# Designing a minibinder against the toxin RelE

The target is the bacterial addiction module toxin RelE.

Target sequence: MTIKVDKSVHEFVQSLEKPTISKVSRLIDLLEKFGHQLSMPYSKKLSSQLFELRIRGSQEVRIFYTFHQDQAILFHCFIKKTQKTPKRELETTLVKLNNLTTA

Starting binder sequence: DGAWRRYLRRVARRLYRLYRRGDYDGVRRYAARVIREVRGLIEAASGDARYLFYAMIVDIYEDLRDGHIEIAIEPLLALLKKL

Here is the predicted structure of the unmutated complex.
């Protein structure tokens, strides 16, 4: 599976702590190898078009992605500070997802 | 492959027993041993369930090494469900 990483996600990941960057790299490698078959604990399906990579540890990171044109596109991410995704992050995610899937 | 699935089931069960007893150093040490034992067999395993299980064991080892005991159980439970 080809992986496309939006520029904003790439820049965000570079700002993370080194152990967290290492975990992100491993999860992206798993997504490349397993595609649609990647599941919990590493990936959670949120809807038919929306998925999240779950990075746990000293930083709790979520990276949202979708499958489009035989590619996995990583298009939004944030540091999770609560047990629920903030409404603001979900709203931003849905807007970005819509822009990707209406093309 | 039945032999490989039986091996992984044994590994997962032993890791889980050690975890349940609170022997987190034991989990870390056994995970490290499994990683060493299977590393050479995994290098050609792109897209293979063996690579996924290897990655799960690496996560358990790293989480315990880094003091994140509470999250180490997530990959272990996922491994047990698949076996």
């Amino acid at each position: 599976m080809t992986i496309k990483v939006d520029k904003s996600v790439h820049e965000f990941v570079q700002s993370l702590e080194k152990p967290t960057i290492s975990k992100v790299s491993r999860l992206i490698d798993l997504l490349e190898k397993f595609g649609h078959q990647l599941s919990m604990p590493y990936s959670k399906k949120l809807s038919s078009q929306l998925f999240e990579l779950r990075i746990r540890g000293s930083q709790e990171v979520r990276i949202f992605y979708t499958f489009h044109q035989d590619q996995a596109i990583l298009f939004h991410c944030f540091i999770k500070k609560t047990q629920k995704t903030p409404k603001r992050e979900l709203e931003t995610t849905l807007v970005k997802l819509n822009n990707l899937t209406t093309a | 492959d039945g032999a490989w699935r039986r091996y992984l089931r044994r590994v997962a069960r032993r890791l889980y027993r050690l975890y349940r007893r609170g022997d987190y150093d034991g989990v870390r040490r056994y995970a490290a041993r499994v990683i060493r034992e299977v590393r050479g067999l995994i290098e050609a395993a792109s897209g293979d369930a063996r690579y996924l299980f290897y990655a799960m064991i690496v996560d358990i080892y790293e989480d315990l090494r880094d003091g994140h005991i509470e999250i180490a159980i997530e990959p272990l439970l996922a491994l047990l469900k698949k076996l």

All structures described here, and every gain, loss or absence of effect, are computed estimates rather than measurements.

## Helix 3 and the binder's turn into helix 4

The first variant, H68N, is predicted to improve binding. The starting design has no reliable placement on RelE, whereas the variant settles with N68, in the loop between binder helices 3 and 4, grazing target G57 and S58. A small, neutral amide plausibly suits this target loop, although there are no earlier contacts to compare and so light a touch hardly explains the gain. This variant becomes the reference, the best design so far, on which new mutations are made and judged.

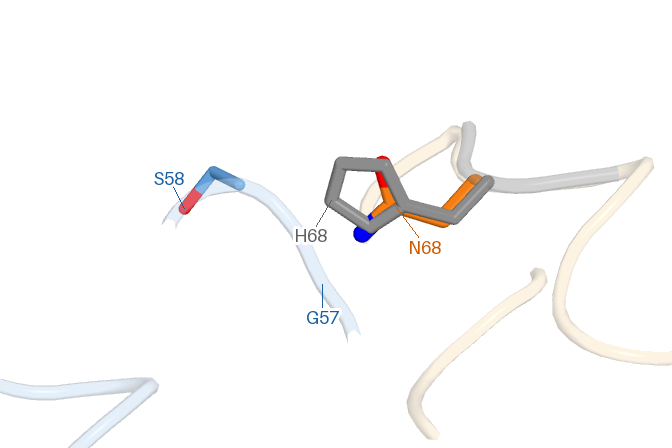
H68N beside target G57 and S58, with the old side chain in gray, the new one in orange and target residues in blue. Here and below, any dashes link polar atoms that lie close in one sampled model; the discussion ignores those that don't recur across predictions.

D59F is strongly disfavored by the calculation. In the reference, D59 on binder helix 3 forms a salt bridge with target R26 and lies against target Y42, to which it also hydrogen-bonds. Phenylalanine offers neither a charge nor a hydrogen-bonding oxygen, and the variant loses any well-defined binding mode. The site appears to need a compact polar partner, despite the aromatic ring nearby. D59 stays.

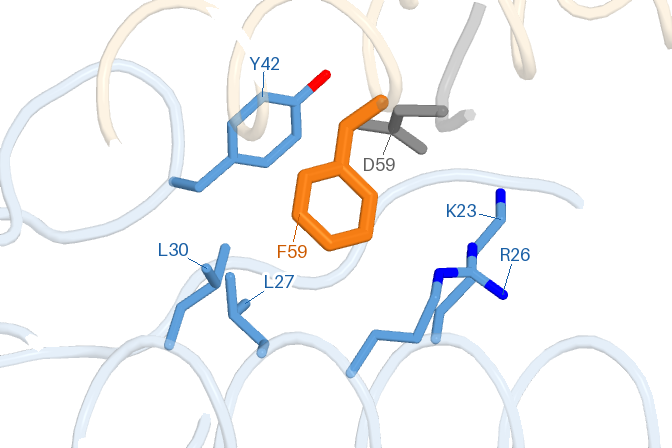
D59F among target K23, R26, L27, L30 and Y42.

I71V is predicted to stabilize the complex. Both side chains, near the start of binder helix 4, rest against target R56 and G57, so the partners do not change. Valine keeps the branched, nonpolar character of isoleucine with one carbon fewer, and may fit more comfortably against a loop where glycine leaves the backbone exposed. V71 joins N68 in the reference.

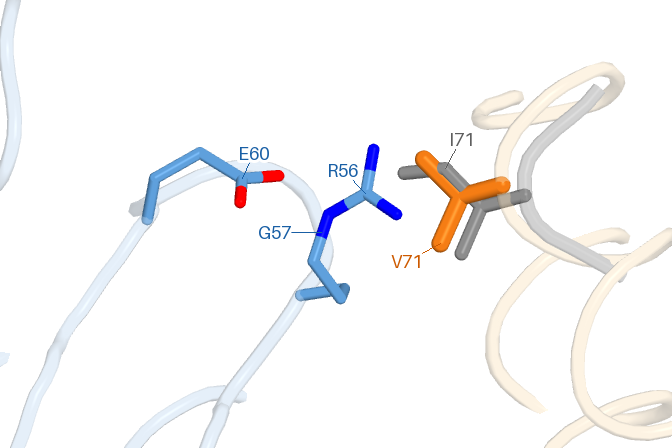
I71V with target R56, G57 and E60.

The combination L52E+D59W+D66W is predicted to impair binding severely. All three positions lie on binder helix 3. In the reference, L52 nestles against target F34 and Y42, D59 engages target R26 and Y42, and D66 only brushes target P19 and S58. The variant cannot be placed reliably. It puts a charge beside aromatic rings and replaces two acids with bulky tryptophans. Losing D59 could be enough, given the result of D59F, but the individual effects are not separated. None of the mutations is kept.

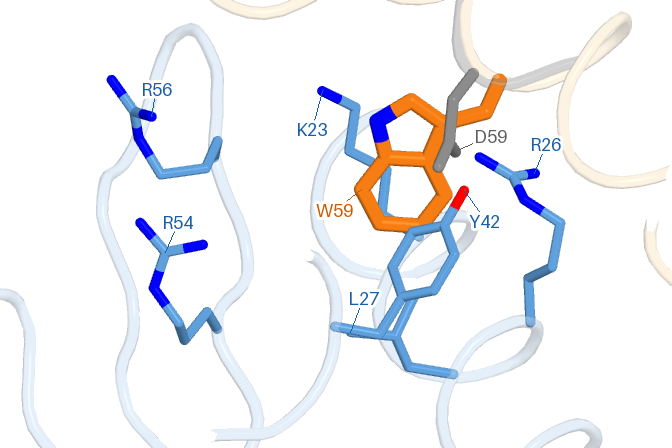
D59W, with the variant laid onto the earlier design's pose, among target K23, R26, L27, Y42, R54 and R56.

## The start of helix 3 and neighboring helix 2

G47P is predicted to destabilize the complex substantially. Glycine at the start of binder helix 3 makes glancing contact with target K33. Proline has no persistent target contact, although the adjacent binder D48 now leans on target F34. These small shifts do not account for so large a penalty. Proline restricts the backbone far more than glycine and may alter how the helix begins in this particular sequence. The reference retains G47.

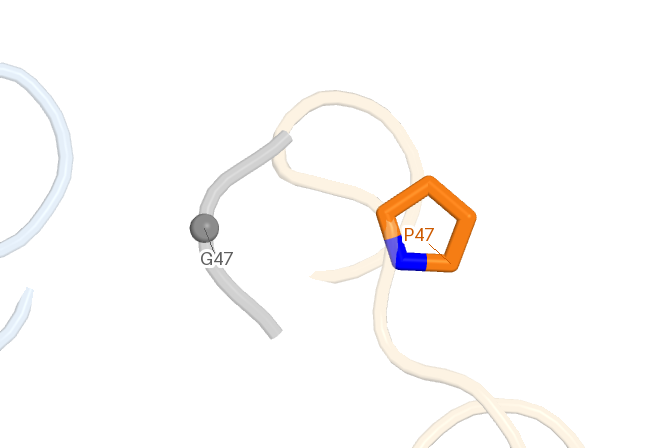
G47P, with the old binder laid onto the new pose and no target residue near enough to draw.

The calculation favors E37R. This position on binder helix 2 has no lasting contact with RelE as either glutamate or arginine, so contacts offer no explanation. Reversing the charge might act through the binder's own electrostatics or helix stability. R37 is carried forward.

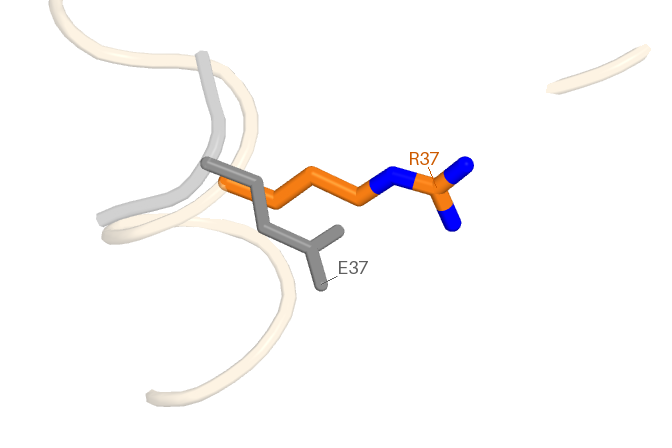
E37R, with no target residue close enough to be shown.

## Facing the basic and nonpolar residues of RelE

With V71E, binding is predicted to be greatly impaired. Binder V71 sits against target R56 and G57, and with glutamate in its place no dependable arrangement of the complex emerges. An acid might seem a natural partner for arginine, but target E60 is also nearby, and a closely enclosed carboxylate must give up water. Since isoleucine and valine both make this contact, the position seems to call for nonpolar packing. Valine is retained.

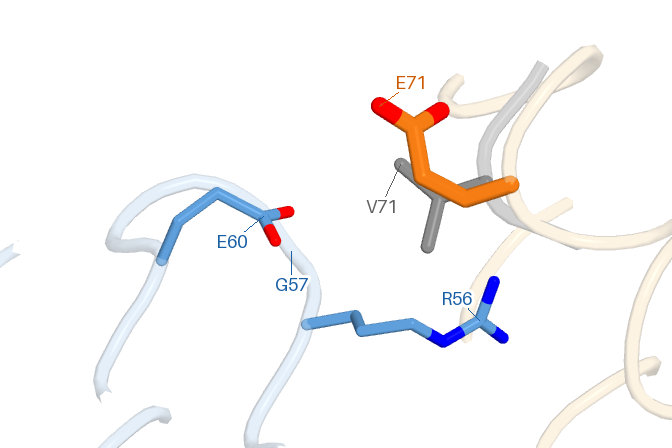
V71E near target R56, G57 and E60.

D63W is heavily disfavored by the calculation. The aspartate, on binder helix 3, forms a salt bridge with target K23 in the reference, while the tryptophan variant has no clear position on RelE. The mutation removes a polar partner for the lysine and introduces a large ring system, and either change could contribute. The reference keeps D63.

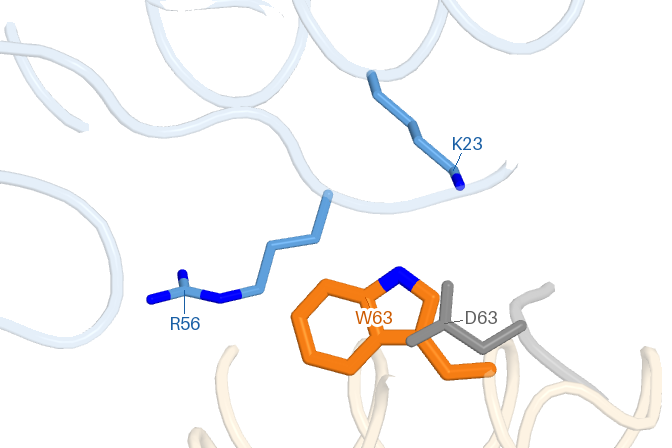
D63W alongside target K23 and R56.

A55N is predicted to destabilize the complex markedly. Alanine, in the middle of binder helix 3, fits against target R26 and L30. Asparagine still meets L30 and makes a hydrogen bond to R26, as well as a backbone hydrogen bond with target Y42. Elsewhere, binder E74 gains contact with target R56, but binder V58 parts from R26 and binder N68 loses the hydrogen bond to target S58 seen in the current reference. The larger polar group probably shifts the helix and is costly to bury beside leucine, so added hydrogen bonds need not mean a better interface. A55 remains.

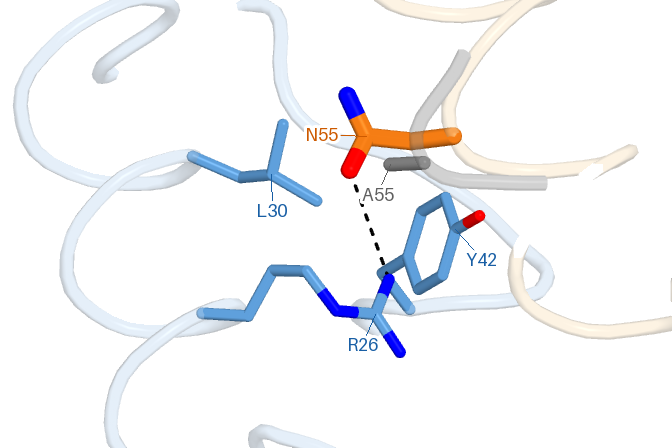
A55N with target R26, L30 and Y42.

## Along helix 3 and into the following loop

Together, G47P+F53A+V58I are predicted to improve binding. Of these binder helix 3 positions, 47 and 53 have no steady hold on the target in either the current reference or the variant, and I58 touches target R26 more lightly than valine does. The gains lie elsewhere: binder D48 forms a salt bridge with target K33, binder Y51 meets target F34, and binder L52 reaches target L30. In exchange, L52 leaves target Y42, binder A55 leaves R26, and binder N68 loses its hydrogen bond to target S58.

This pattern suggests that the start of helix 3 seats itself more closely against the target helix. No single mutation can take the credit. Because G47P alone is strongly disfavored in an earlier background, its effect may depend on the surrounding sequence, or its companions may outweigh it. All three enter the reference.

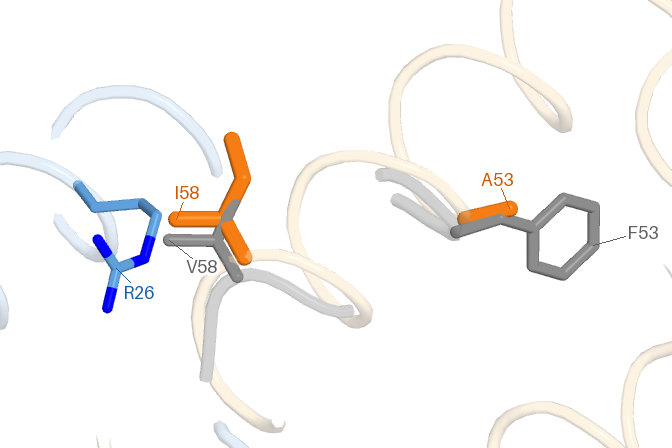
V58I and F53A, shown with target R26.

D48I+E62R+N68D is strongly disfavored by the calculation. On helix 3 of the reference, D48 pairs with target K33 and lies against target F34, while E62 pairs with target R26. In the binder loop, N68 contacts target G57. The variant has no convincing bound arrangement. Isoleucine cannot form the salt bridge to K33, and arginine would confront R26 with a like charge. Both are plausible causes, though neither can be disentangled from N68D. The variant is discarded.

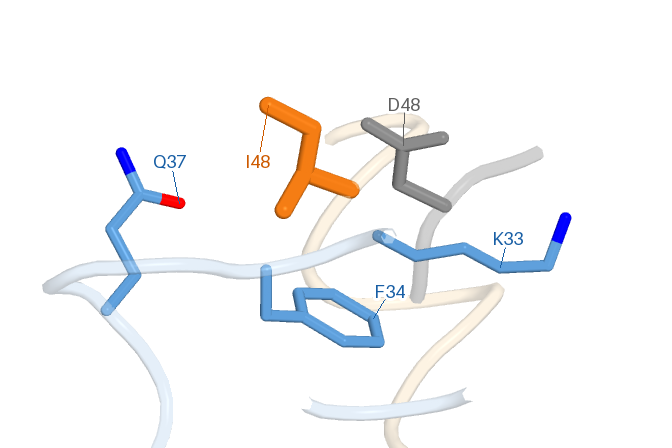
D48I beside target K33, F34 and Q37.

For Y61L, the prediction is a large destabilization of the complex. Neither residue at this binder helix 3 position contacts RelE consistently, yet the interface rearranges. Binder P47 and L52 gain contact with target K33 and Y42, respectively, and binder Y51 hydrogen-bonds to target D29. Meanwhile, binder D48 loses its salt bridge to K33 and its contact with target F34, and binder D59 loses its hydrogen bond to Y42. Y61 may support the fold that holds these acids in register, and it is kept.

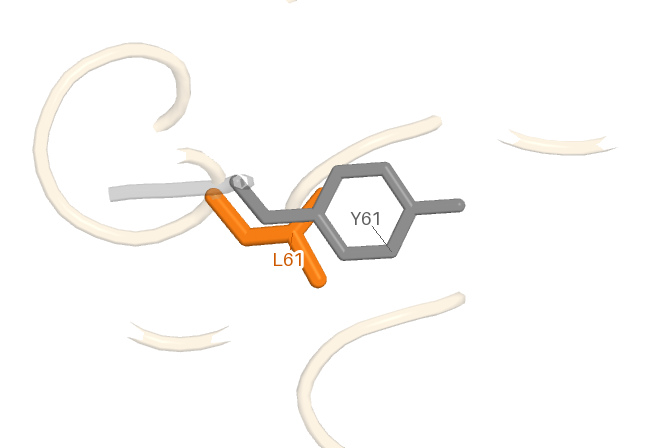
Y61L, with no target residue within drawing distance.

I58L+D63N+N68I is predicted to leave binding about the same. On binder helix 3, L58 rests more fully against target R26 than isoleucine does, and N63 replaces the salt bridge to target K23 with a hydrogen bond. In the binder loop, I68 contacts target S58 as well as G57, while binder V71 loses touch with G57. Gains and losses may cancel. Still, the result suggests that position 63 can do without a charge if it remains small and polar, and that position 68 does not strictly require asparagine. The reference is unchanged.

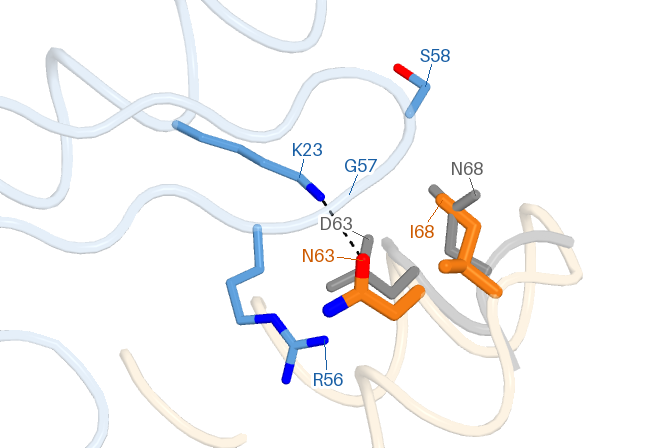
D63N and N68I with target K23, R56, G57 and S58.

D48W is predicted to impair binding sharply. Near the start of binder helix 3, the aspartate forms a salt bridge with target K33 while touching target F34. Tryptophan could in principle stack with the phenylalanine, but the variant finds no settled placement. As in the variant containing D48I, a hydrophobic replacement accompanies loss of the binding mode, which points to a preference for a short, charged side chain. D48 is retained.

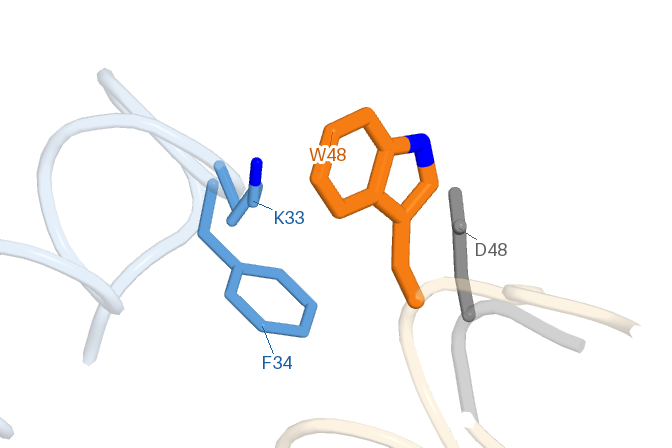
D48W next to target K33 and F34.

## Around the contact surface

The calculation is essentially indifferent to L77I. Neither isomer at this position on binder helix 4 makes sustained contact with RelE. The exchange preserves size and hydrophobicity, and the binder presumably accommodates the different branching. With no clear gain, the reference keeps L77.

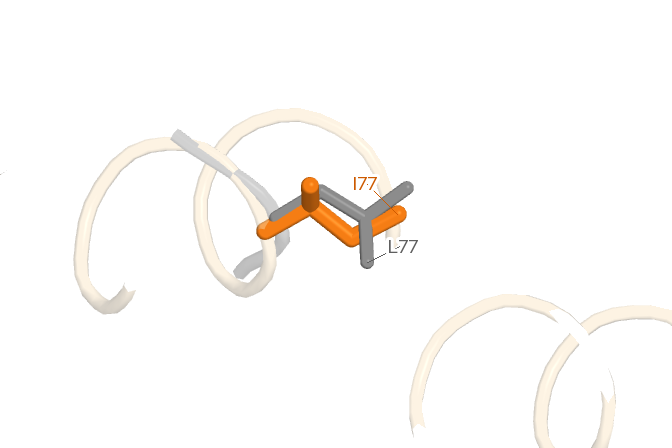
L77I, with no target residue close enough to appear.

A45S is predicted to have little effect on the stability of the complex. The residue lies in the binder loop between helices 2 and 3 and does not engage the target in either form. A small added hydroxyl is probably easy to accommodate in a loop, where water can satisfy it. The mutation is not adopted.

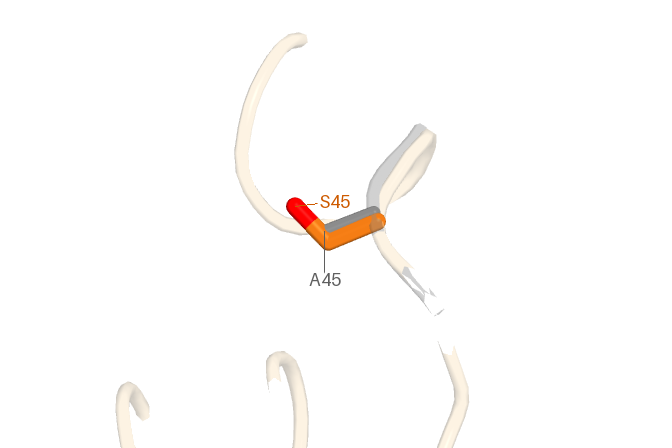
A45S, with no target residue near enough to include.

L8I+R33E+R39A is neither clearly favored nor disfavored by the calculation. Position 8 on binder helix 1 and positions 33 and 39 on binder helix 2 lack regular target contacts before and after mutation. Binder K82 gains a hydrogen bond to the backbone of target M40, without an evident benefit. The binder thus seems to tolerate a considerable drop in positive charge at these sites, at least in this combination. The reference stands.

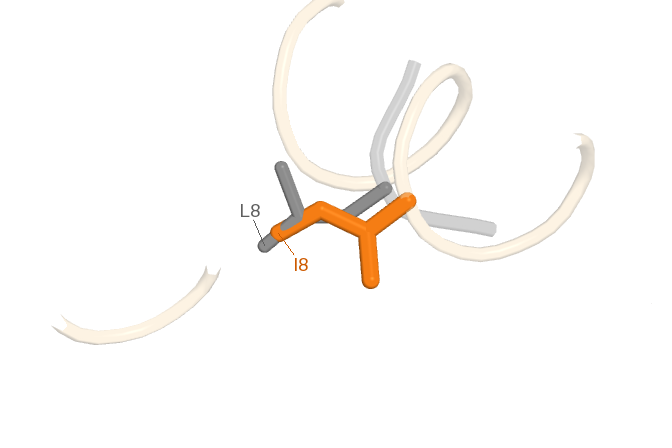
L8I, with no target residue in drawing range.

## The interface as a whole

The best design carries E37R+G47P+F53A+V58I+H68N+I71V. The calculation favors it by a wide margin over the starting design, and its interface is predicted with confidence.

Final binder sequence: DGAWRRYLRRVARRLYRLYRRGDYDGVRRYAARVIRRVRGLIEAASPDARYLAYAMIIDIYEDLRDGNIEVAIEPLLALLKKL

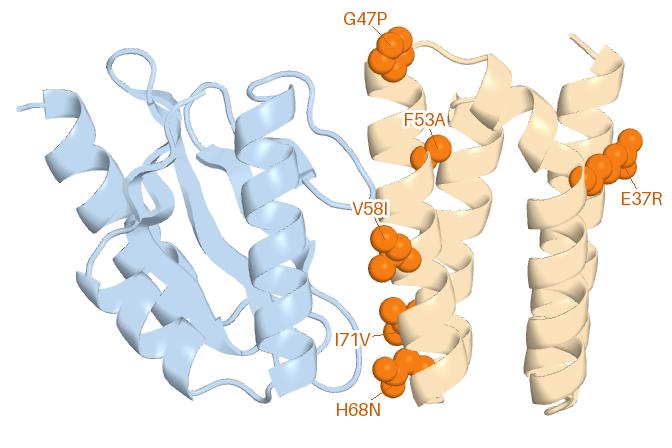
The final complex, with the target in pale blue, the binder in pale orange and side chains that differ from the start as orange spheres.

The predictions favor a binder whose helix 3 presents acids to the basic residues of RelE. Binder D48 pairs with target K33, D59 and E62 with target R26, and D63 with target K23. D59 also hydrogen-bonds to target Y42. Aspartate is the preferred residue among those tried at 48 and 59, while a small neutral amide appears acceptable at 63, in the one combination tested.

Between these acids, the modelled interface is largely nonpolar. Binder Y51 and L52 cover target L30 and F34, binder A55 fits against L30, and binder M56 meets target P41 and Y42. Position 55 favors alanine over the larger, polar asparagine. At the target loop containing R56 and G57, the predictions prefer asparagine to histidine at binder position 68 and a compact hydrophobic residue at 71. Helix 4 completes the surface, with binder E74 forming salt bridges to target R54 and R56, E74 and A78 touching target P41, and K82 hydrogen-bonding to target S39. The roles of binder Y51, M56, E74, A78 and K82 rest on the modelled structure alone, since no variant mutates them.

The calculations argue against large aromatic residues at binder positions 48, 59 and 63, and against an acid at 71. Less directly, they caution against a charge at 52 or a charge reversal at 62. Away from the target, they favor R37 and Y61, and support P47 only in the sequence that also carries A53 and I58. Overall, they favor compact acids flanking a closely fitted nonpolar patch, on a fold that keeps both aligned with RelE.